# Tuning a Helical Minibinder Against Ureidoglycolate Hydrolase

An arginine on a surface loop stood out at this site, within reach of both helices of a 67-residue minibinder. It belonged to the target, ureidoglycolate hydrolase from a Gammaproteobacteria bacterium.

Target sequence: MGRHEGLLGEGVSLSPRVSRILELPLLAATPENIAPFGELVGVDRGRPTSHTRFYDDAVELVEKPRFISDADTCLSVARVRPRALEVIWMERHFKHTQAFLPLNGQPYAVVVAPPGATELPDLCAVKAFSFDGNCGFLMHLGTWHEFPFALAQPLDLVVILRNETNRNLDAIADGEAVGEDLQKRHIGKRFDVTMRITRQSAGGTIG

Starting binder: SESEEERERNVAYYDRQEAQLRAMEAWLDSRLASGGSDPSSLLELKRQVQQDLAQVAERKRRVLGRR

Co-folded model of the target and the binder:
């Protein structure tokens, strides 16, 4: 049984329905390493702070994350249960920066690729990041991503996104989308790959 | 007195923000040049990016000029 389909760069497989596994080391997100994909949202995440005179020292303001959108914003809430740490779909949005904000302190992971000119993500640049449950994530315009993964217990998550994009996602039957705002692509079929997040095997970059 | 390490961290933060915003602006310019069907949407996003660049520049000047 040649179950070497998980090995990258092995010889050409002529077996039908064989998909290679692309292992993604799980990296702890930092202000520096997340920068090509988005920004951390939270306190003590490397952002400057200031105080407002209205409340003496009671309110310390963190430098604002840079959410932008061309249209109305939607605030959605989801409960994300643990699932297989595998990615076969990725999507991106051109008309807003999208935010994920945890509500219940649970750690989560996001798989991302940087914005690019082509209609598909650069698989060589795909990364998997972990976030503690006190840290949100705001993606740049065009950052490729998949919905967050719960890493422990169910994650309660606020998703801030463009209202029209949310409607477009609801309208997709069971296929890819290519439009002015939303692109959703089946990475598994297009590259014959399943991406899988690998915990604790990335040479210690996860503390 | 103000921490020199804190000043350096804040300057590095604003430099990173400027670089990210300029990359976003360049990406928006690339999409505008491709003749997309909704230039008004991209122009609005570019306006917001340019406003943020101006704010970053002011915040950085304050850190660099403050004692």
């Amino acid at each position: 049984m040649g179950r070497h389909e998980g090995l990258l760069g092995e010889g050409v497989s002529l077996s039908p329905r064989v998909s290679r596994i692309l292992e993604l080391p799980l990296l702890a997100a930092t202000p520096e390493n997340i920068a090509p994909f988005g920004e951390l949202v939270g306190v003590d995440r490397g952002r400057p702070t200031s105080h407002t005179r209205f409340y003496d020292d009671a309110v310390e303001l963190v430098e604002k994350p840079r959410f932008i959108s061309d249209a109305d914003t939607c605030l959605s809430v989801a409960r994300v249960r643990p699932r297989a740490l595998e990615v076969i779909w990725m999507e991106r949005h051109f008309k807003h920066t999208q935010a994920f904000l945890p509500l219940n302190g649970q750690p989560y992971a996001v798989v991302v690729a940087p914005p690019g000119a082509t209609e598909l993500p650069d698989l060589c640049a795909v990364k998997a990041f972990s976030f503690d449950g006190n840290c949100g994530f705001l993606m740049h315009l065009g950052t490729w991503h998949e919905f967050p993964f719960a890493l422990a217990q169910p994650l309660d998550l606020v998703v801030i996104l463009r209202n029209e994009t949310n409607r477009n996602l609801d309208a997709i039957a069971d296929g890819e989308a290519v439009g002015e705002d939303l692109q959703k692509r089946h990475i598994g079929k297009r590259f014959d790959v399943t991406m899988r997040i690998t915990r604790q095997s990335a040479g210690g970059t996860i503390g | 007195s103000e921490s020199e390490e804190e000043r350096e961290r804040n300057v590095a933060y604003y430099d990173r923000q400027e670089a990210q915003l300029r990359a976003m602006e360049a990406w928006l310019d690339s999409r505008l040049a491709s003749g997309g069907s909704d230039p008004s949407s991209l122009l609005e996003l570019k306006r917001q990016v340019q406003q943020d660049l101006a704010q970053v520049a002011e915040r950085k000047r304050r850190v660099l000029g403050r004692r």

That arginine was the target's Arg66. The binder's first helix ran from target Pro48 toward Phe94 and Leu141, and its second returned past target Asp70 and Ile68. However plausible, all structures and binding effects described here were computed, not measured. Each mutant was made from the incumbent, the best binder so far, and compared with it.

## Mutant 1

Changing glutamine 20 to lysine and glutamine 48 to serine was predicted to diminish binding greatly. Binder Gln20 had hydrogen-bonded to the backbone of target Ala35, and binder Gln48 to that of target Ser69. The mutant could not be placed reliably, so neither mutation could be singled out.

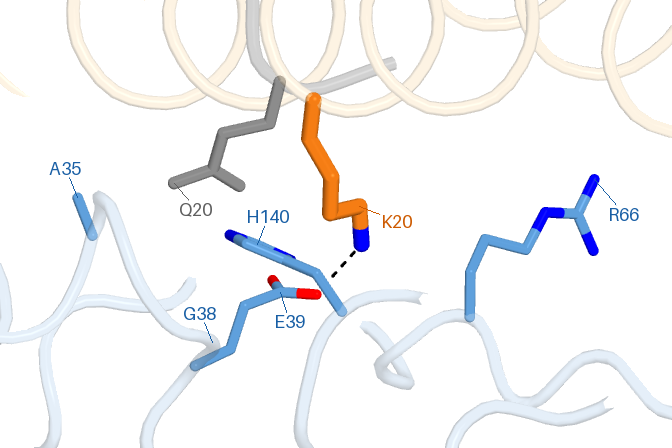
Glutamine 20 to lysine near target Ala35 and His140, with the old side chain gray, the new one orange and target residues blue. Here and below, any dashes link polar atoms that lie close in one sampled model; the text follows the consensus of the predictions, so the two can differ.

## Mutant 2

With tyrosine 13 to phenylalanine, leucine 21 to tyrosine and serine 37 to tyrosine, the modelled interaction got weaker. Binder Phe13 kept its packing but lacked the hydroxyl that had bonded to target Arg47. In the binder's loop, Tyr37 merely rested against target Glu180, where serine had made a hydrogen bond. These polar losses may have contributed, as may the added bulk beside target Arg66.

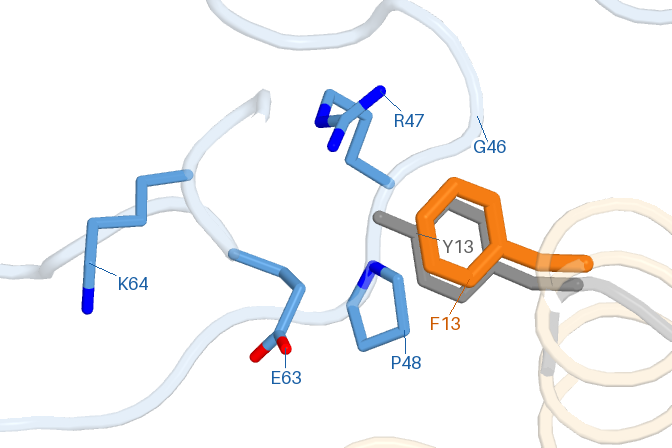
Tyrosine 13 to phenylalanine beside target Arg47, Pro48 and Glu63.

## Mutant 3

Tyrosine 14 to asparagine and serine 37 to leucine brought a predicted loss. Binder Tyr14 had lain against target Pro48 and hydrogen-bonded to Glu63; asparagine, probably too short, held neither. Binder Leu37 touched target Glu180, but its side chain could not form a hydrogen bond.

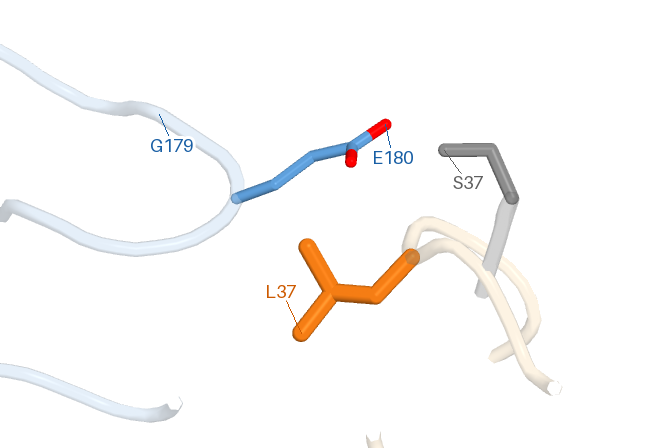
Serine 37 to leucine beside target Gly179 and Glu180.

## Mutant 4

Tyrosine 14 to proline, together with serine 37 to valine, left the design far less likely to bind, by the model. No dependable arrangement of the complex emerged. Proline lacks a backbone amide hydrogen and may have disrupted the first helix, besides removing the tyrosine's contacts.

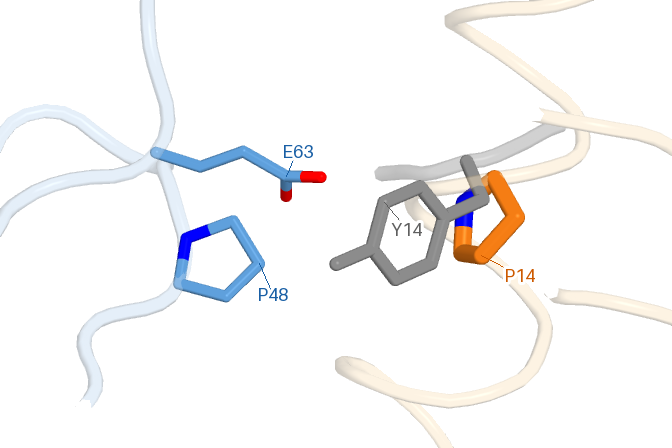
Tyrosine 14 to proline near target Pro48 and Glu63.

## Mutant 5

Asparagine 10 to aspartate, glutamine 17 to lysine and aspartate 38 to serine left predicted binding about level. Binder Asp10 still met target Pro48, and binder Ser38 only grazed the surface. The new lysine formed a salt bridge with target Glu39 but replaced a hydrogen bond to target Arg66 with a close positive charge, so attraction and repulsion may have cancelled. The starting design remained the incumbent.

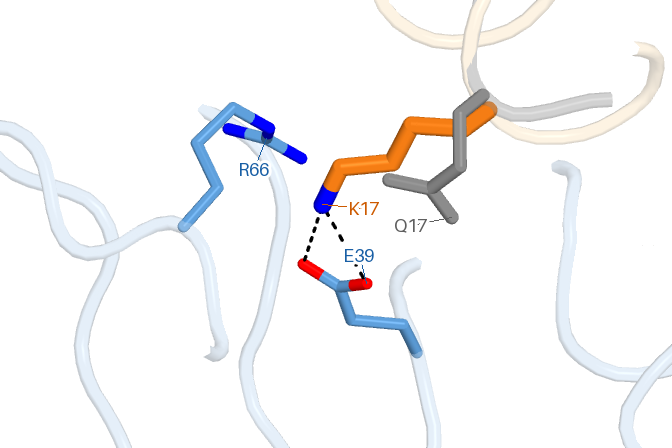
Glutamine 17 to lysine with target Glu39 and Arg66.

## Mutant 6

Glutamine 20 to methionine plus tryptophan 27 to phenylalanine was predicted to boost binding. Binder Met20 gave up the hydrogen bond to target Ala35 and lay along target Glu39, Arg66 and His140. Farther along the first helix, Phe27 kept the contacts with target Phe94, Leu141 and Gly142 and added Pro115. The flexible chain and smaller ring perhaps fitted better, though their shares were not separated. This mutant became the incumbent.

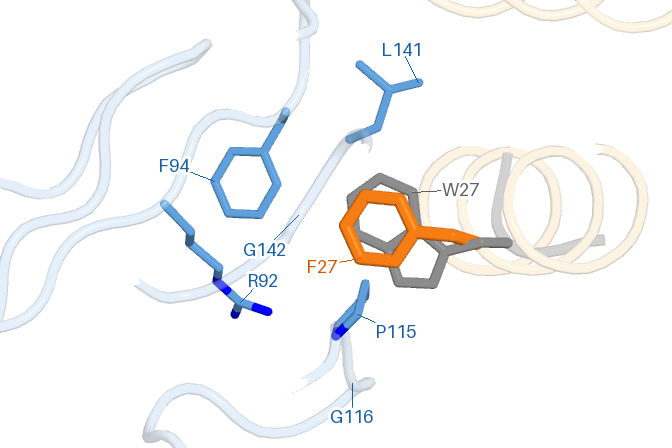
Tryptophan 27 to phenylalanine among target Phe94, Pro115, Leu141 and Gly142.

## Mutant 7

After leucine 21 to asparagine and methionine 24 to glutamine, the modelled interaction got stronger. Binder Gln24 preserved methionine's packing against target His140 and Leu141 and added a hydrogen bond to the latter's backbone, while binder Asn21 reached target Arg66. An amide that could both pack and bond plausibly outweighed losses elsewhere, including binder Asp52's salt bridge to that arginine. Both mutations were carried forward.

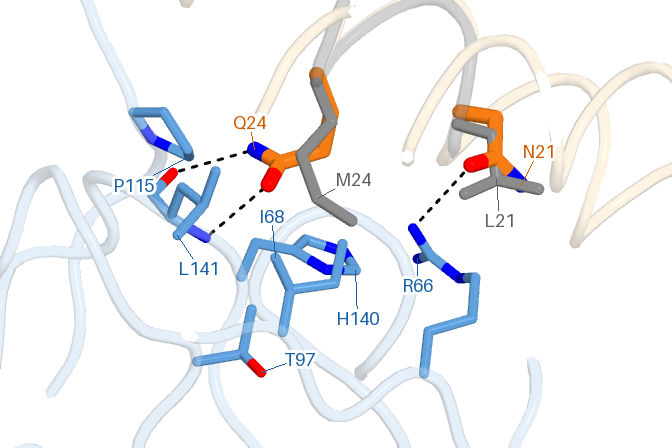
Methionine 24 to glutamine and leucine 21 to asparagine near target Arg66, His140 and Leu141.

## Mutant 8

The mutant combining glutamine 17 to lysine, glycine 36 to alanine and glutamine 48 to phenylalanine was predicted to bind better. Binder Lys17 turned a hydrogen bond with target Glu39 into a salt bridge, despite nearby target Arg47 and Arg66. Binder Phe48 offered target Ile68 a more hydrophobic partner, and binder Ala36 made no lasting contact. Because the same lysine had appeared without net benefit in mutant 5, the gain may have depended on its companions or altered surroundings. All three mutations entered the incumbent.

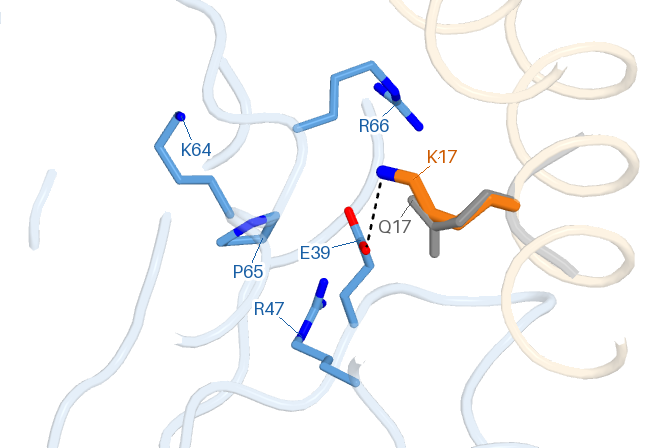
Glutamine 17 to lysine among target Glu39, Arg47 and Arg66.

## Mutant 9

Asparagine 10 to aspartate, serine 37 to glycine and arginine 59 to lysine made little predicted difference. Binder Lys59 preserved the salt bridge to target Glu63, suggesting that either positive side chain served. Binder Gly37 lost the bond to target Glu180 at no evident net cost.

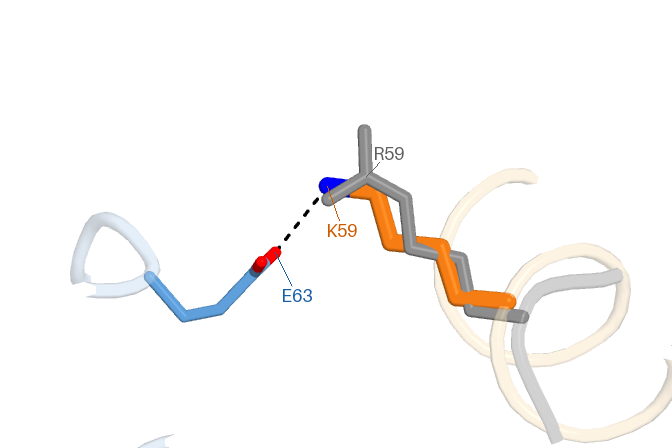
Arginine 59 to lysine beside target Glu63.

## Mutant 10

With asparagine 10 to aspartate, serine 40 to glutamate and arginine 67 to proline, the modelled interaction held steady. Binder Asp10 maintained the contact with target Pro48, and the other positions had no regular target partner before or after.

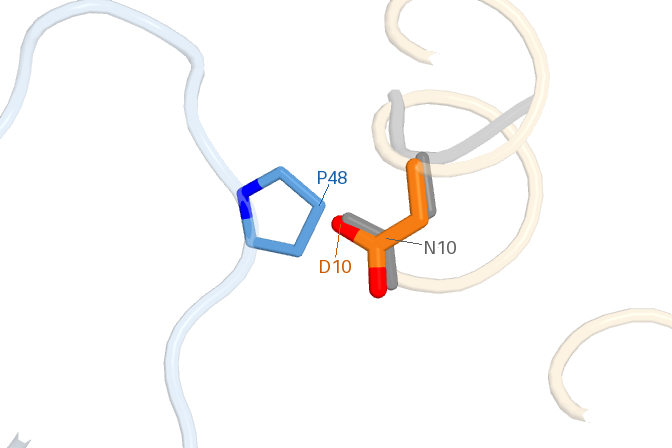
Asparagine 10 to aspartate beside target Pro48.

## Mutant 11

Methionine 20 to isoleucine and phenylalanine 27 to tryptophan gave a design predicted to bind worse. The shorter, branched Ile20 of the binder no longer reached target Glu39. Binder Trp27 kept the ring's contacts and even gained a hydrogen bond to the backbone of target Gly116. Taken with mutant 6, this suggested that fit at these positions mattered more than an extra bond.

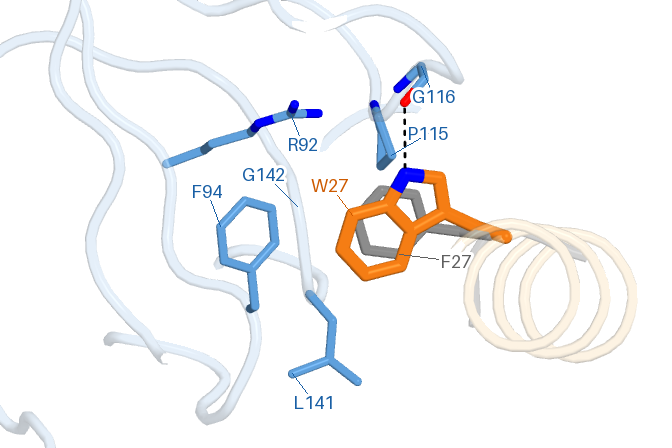
Phenylalanine 27 to tryptophan among target Phe94, Gly116 and Leu141.

## Mutant 12

Serine 1 to glycine and serine 37 to glycine were together predicted to be neutral. The binder's terminus stayed clear of the target. Its loop lost the serine's hydrogen bond to target Glu180, but the backbone of binder Asp38 supplied another, possibly compensating.

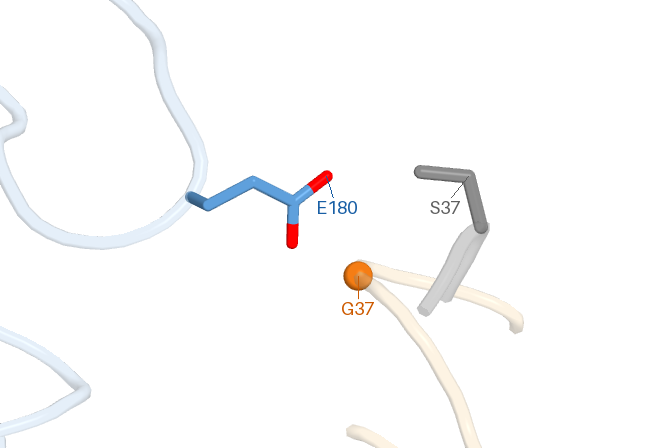
Serine 37 to glycine near target Glu180, with the old binder laid onto the new pose.

## Mutant 13

Aspartate 29 to asparagine, aspartate 38 to serine and glutamate 44 to lysine produced no clear change in predicted binding. Binder Ser38 forfeited a salt bridge to target Lys95 but bonded through its backbone to target Glu180. Binder Lys44 gained a hydrogen bond to target Asp70's backbone, while binder Asn29 stayed off the interface. The exchanges apparently balanced, and the incumbent stood.

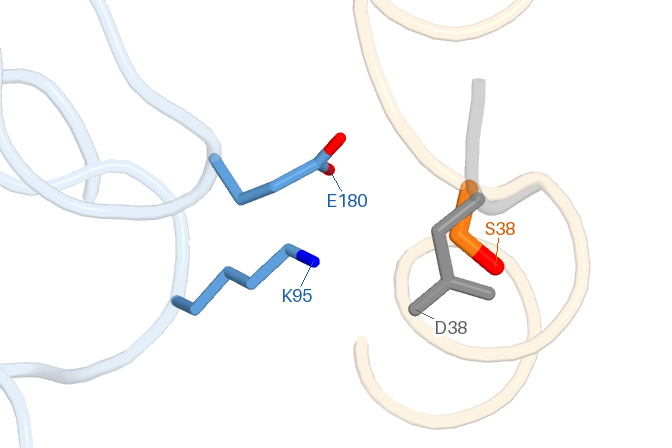
Aspartate 38 to serine near target Lys95 and Glu180.

## Mutant 14

Leucine 28 to aspartate and leucine 45 to phenylalanine caused a large predicted loss. Binder Leu28 had packed against target Leu141, which aspartate scarcely reached. Binder Phe45 now touched that leucine and left target Ser69. A charge beside a hydrophobic patch was probably costly, although crowding by the ring could not be excluded.

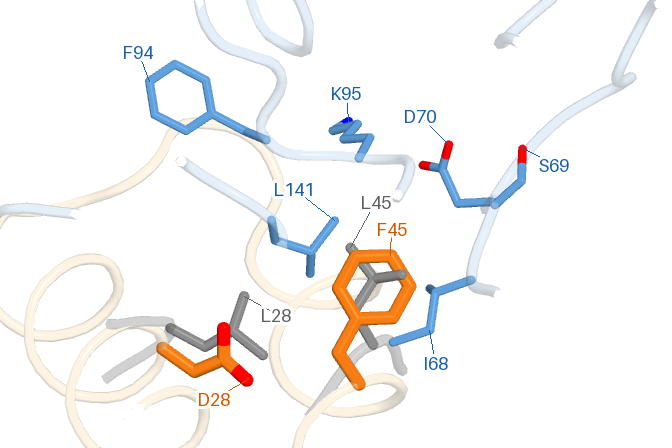
Leucine 45 to phenylalanine and leucine 28 to aspartate near target Ile68, Lys95 and Leu141.

## Mutant 15

Following glutamine 24 to leucine and serine 41 to histidine, the modelled interaction got much weaker. Binder Leu24 lost the hydrogen bonds to target Arg66 and Leu141, along with the target His140 contact that both methionine and glutamine had made. Binder His41 touched target Asp70 without serine's hydrogen bond. Packing alone seemed a poor substitute, though either mutation could have dominated.

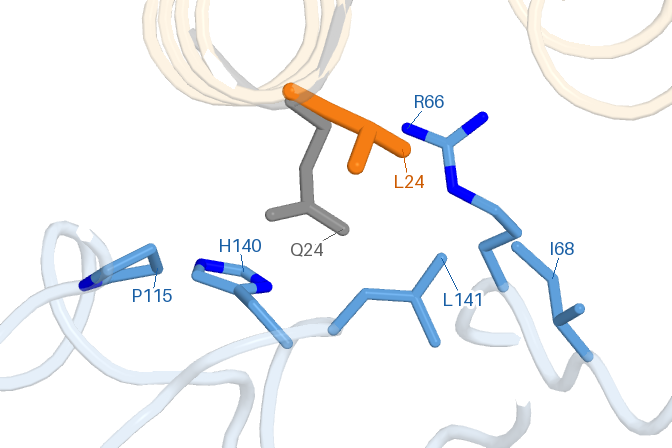
Glutamine 24 to leucine among target Arg66, His140 and Leu141.

## Mutant 16

Arginine 16 to glycine and phenylalanine 27 to methionine made binding less likely, by the model. Binder Gly16 lost the salt bridge to target Glu32 and may have loosened the helix, while binder Met27 missed target Pro115. The binder also shifted, separating its Tyr13 from target Arg47.

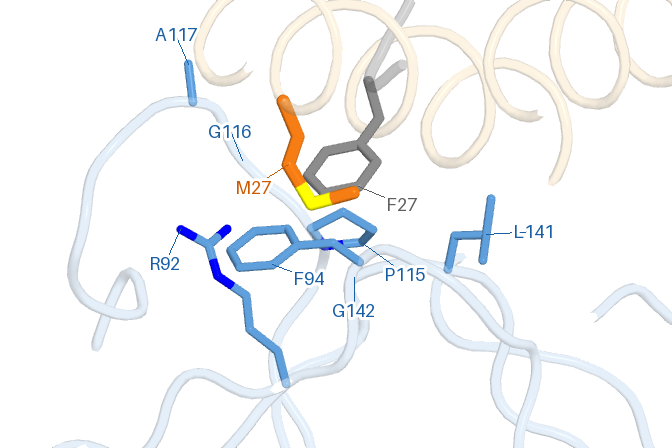
Phenylalanine 27 to methionine among target Arg92, Phe94, Pro115 and Leu141.

## The resulting design

Mutant 8 was the best overall, with a confidently modelled interface and far better predicted binding than the start. It carried Lys17, Met20, Asn21, Gln24, Phe27, Ala36 and Phe48.

Final binder: SESEEERERNVAYYDRKEAMNRAQEAFLDSRLASGASDPSSLLELKRFVQQDLAQVAERKRRVLGRR

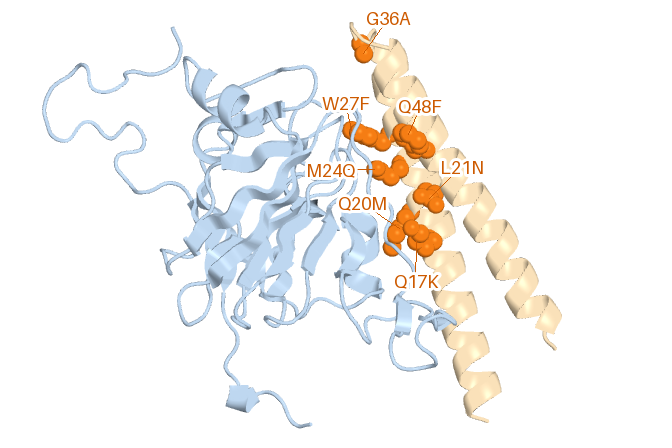
The final complex, with the target pale blue, the binder pale orange and side chains that differ from the start as orange spheres.

## What the target wanted

The predictions favored a hydrophobic cluster edged by well-placed polar groups. Binder Phe27 and Leu28 covered the patch around target Leu141, while binder Leu45 and Phe48 met target Ile68. Beside them, the favored binder had a flexible methionine at 20 and a glutamine at 24 that bonded to target Arg66 and the Leu141 backbone. It also kept hydrogen-bonding tyrosines at 13 and 14, serine at 41, and positive side chains at 16, 17 and 59 facing target Glu32, Glu39 and Glu63.

Because mutations came in groups, the warnings remained inferences. The predictions tolerated changes at the binder's termini and small residues in its loop. They disfavored designs that put proline or glycine in the first helix, charge at 28 or larger hydrophobic residues at 37, or that stripped the hydrogen bonds from positions 13, 14, 24 and 41.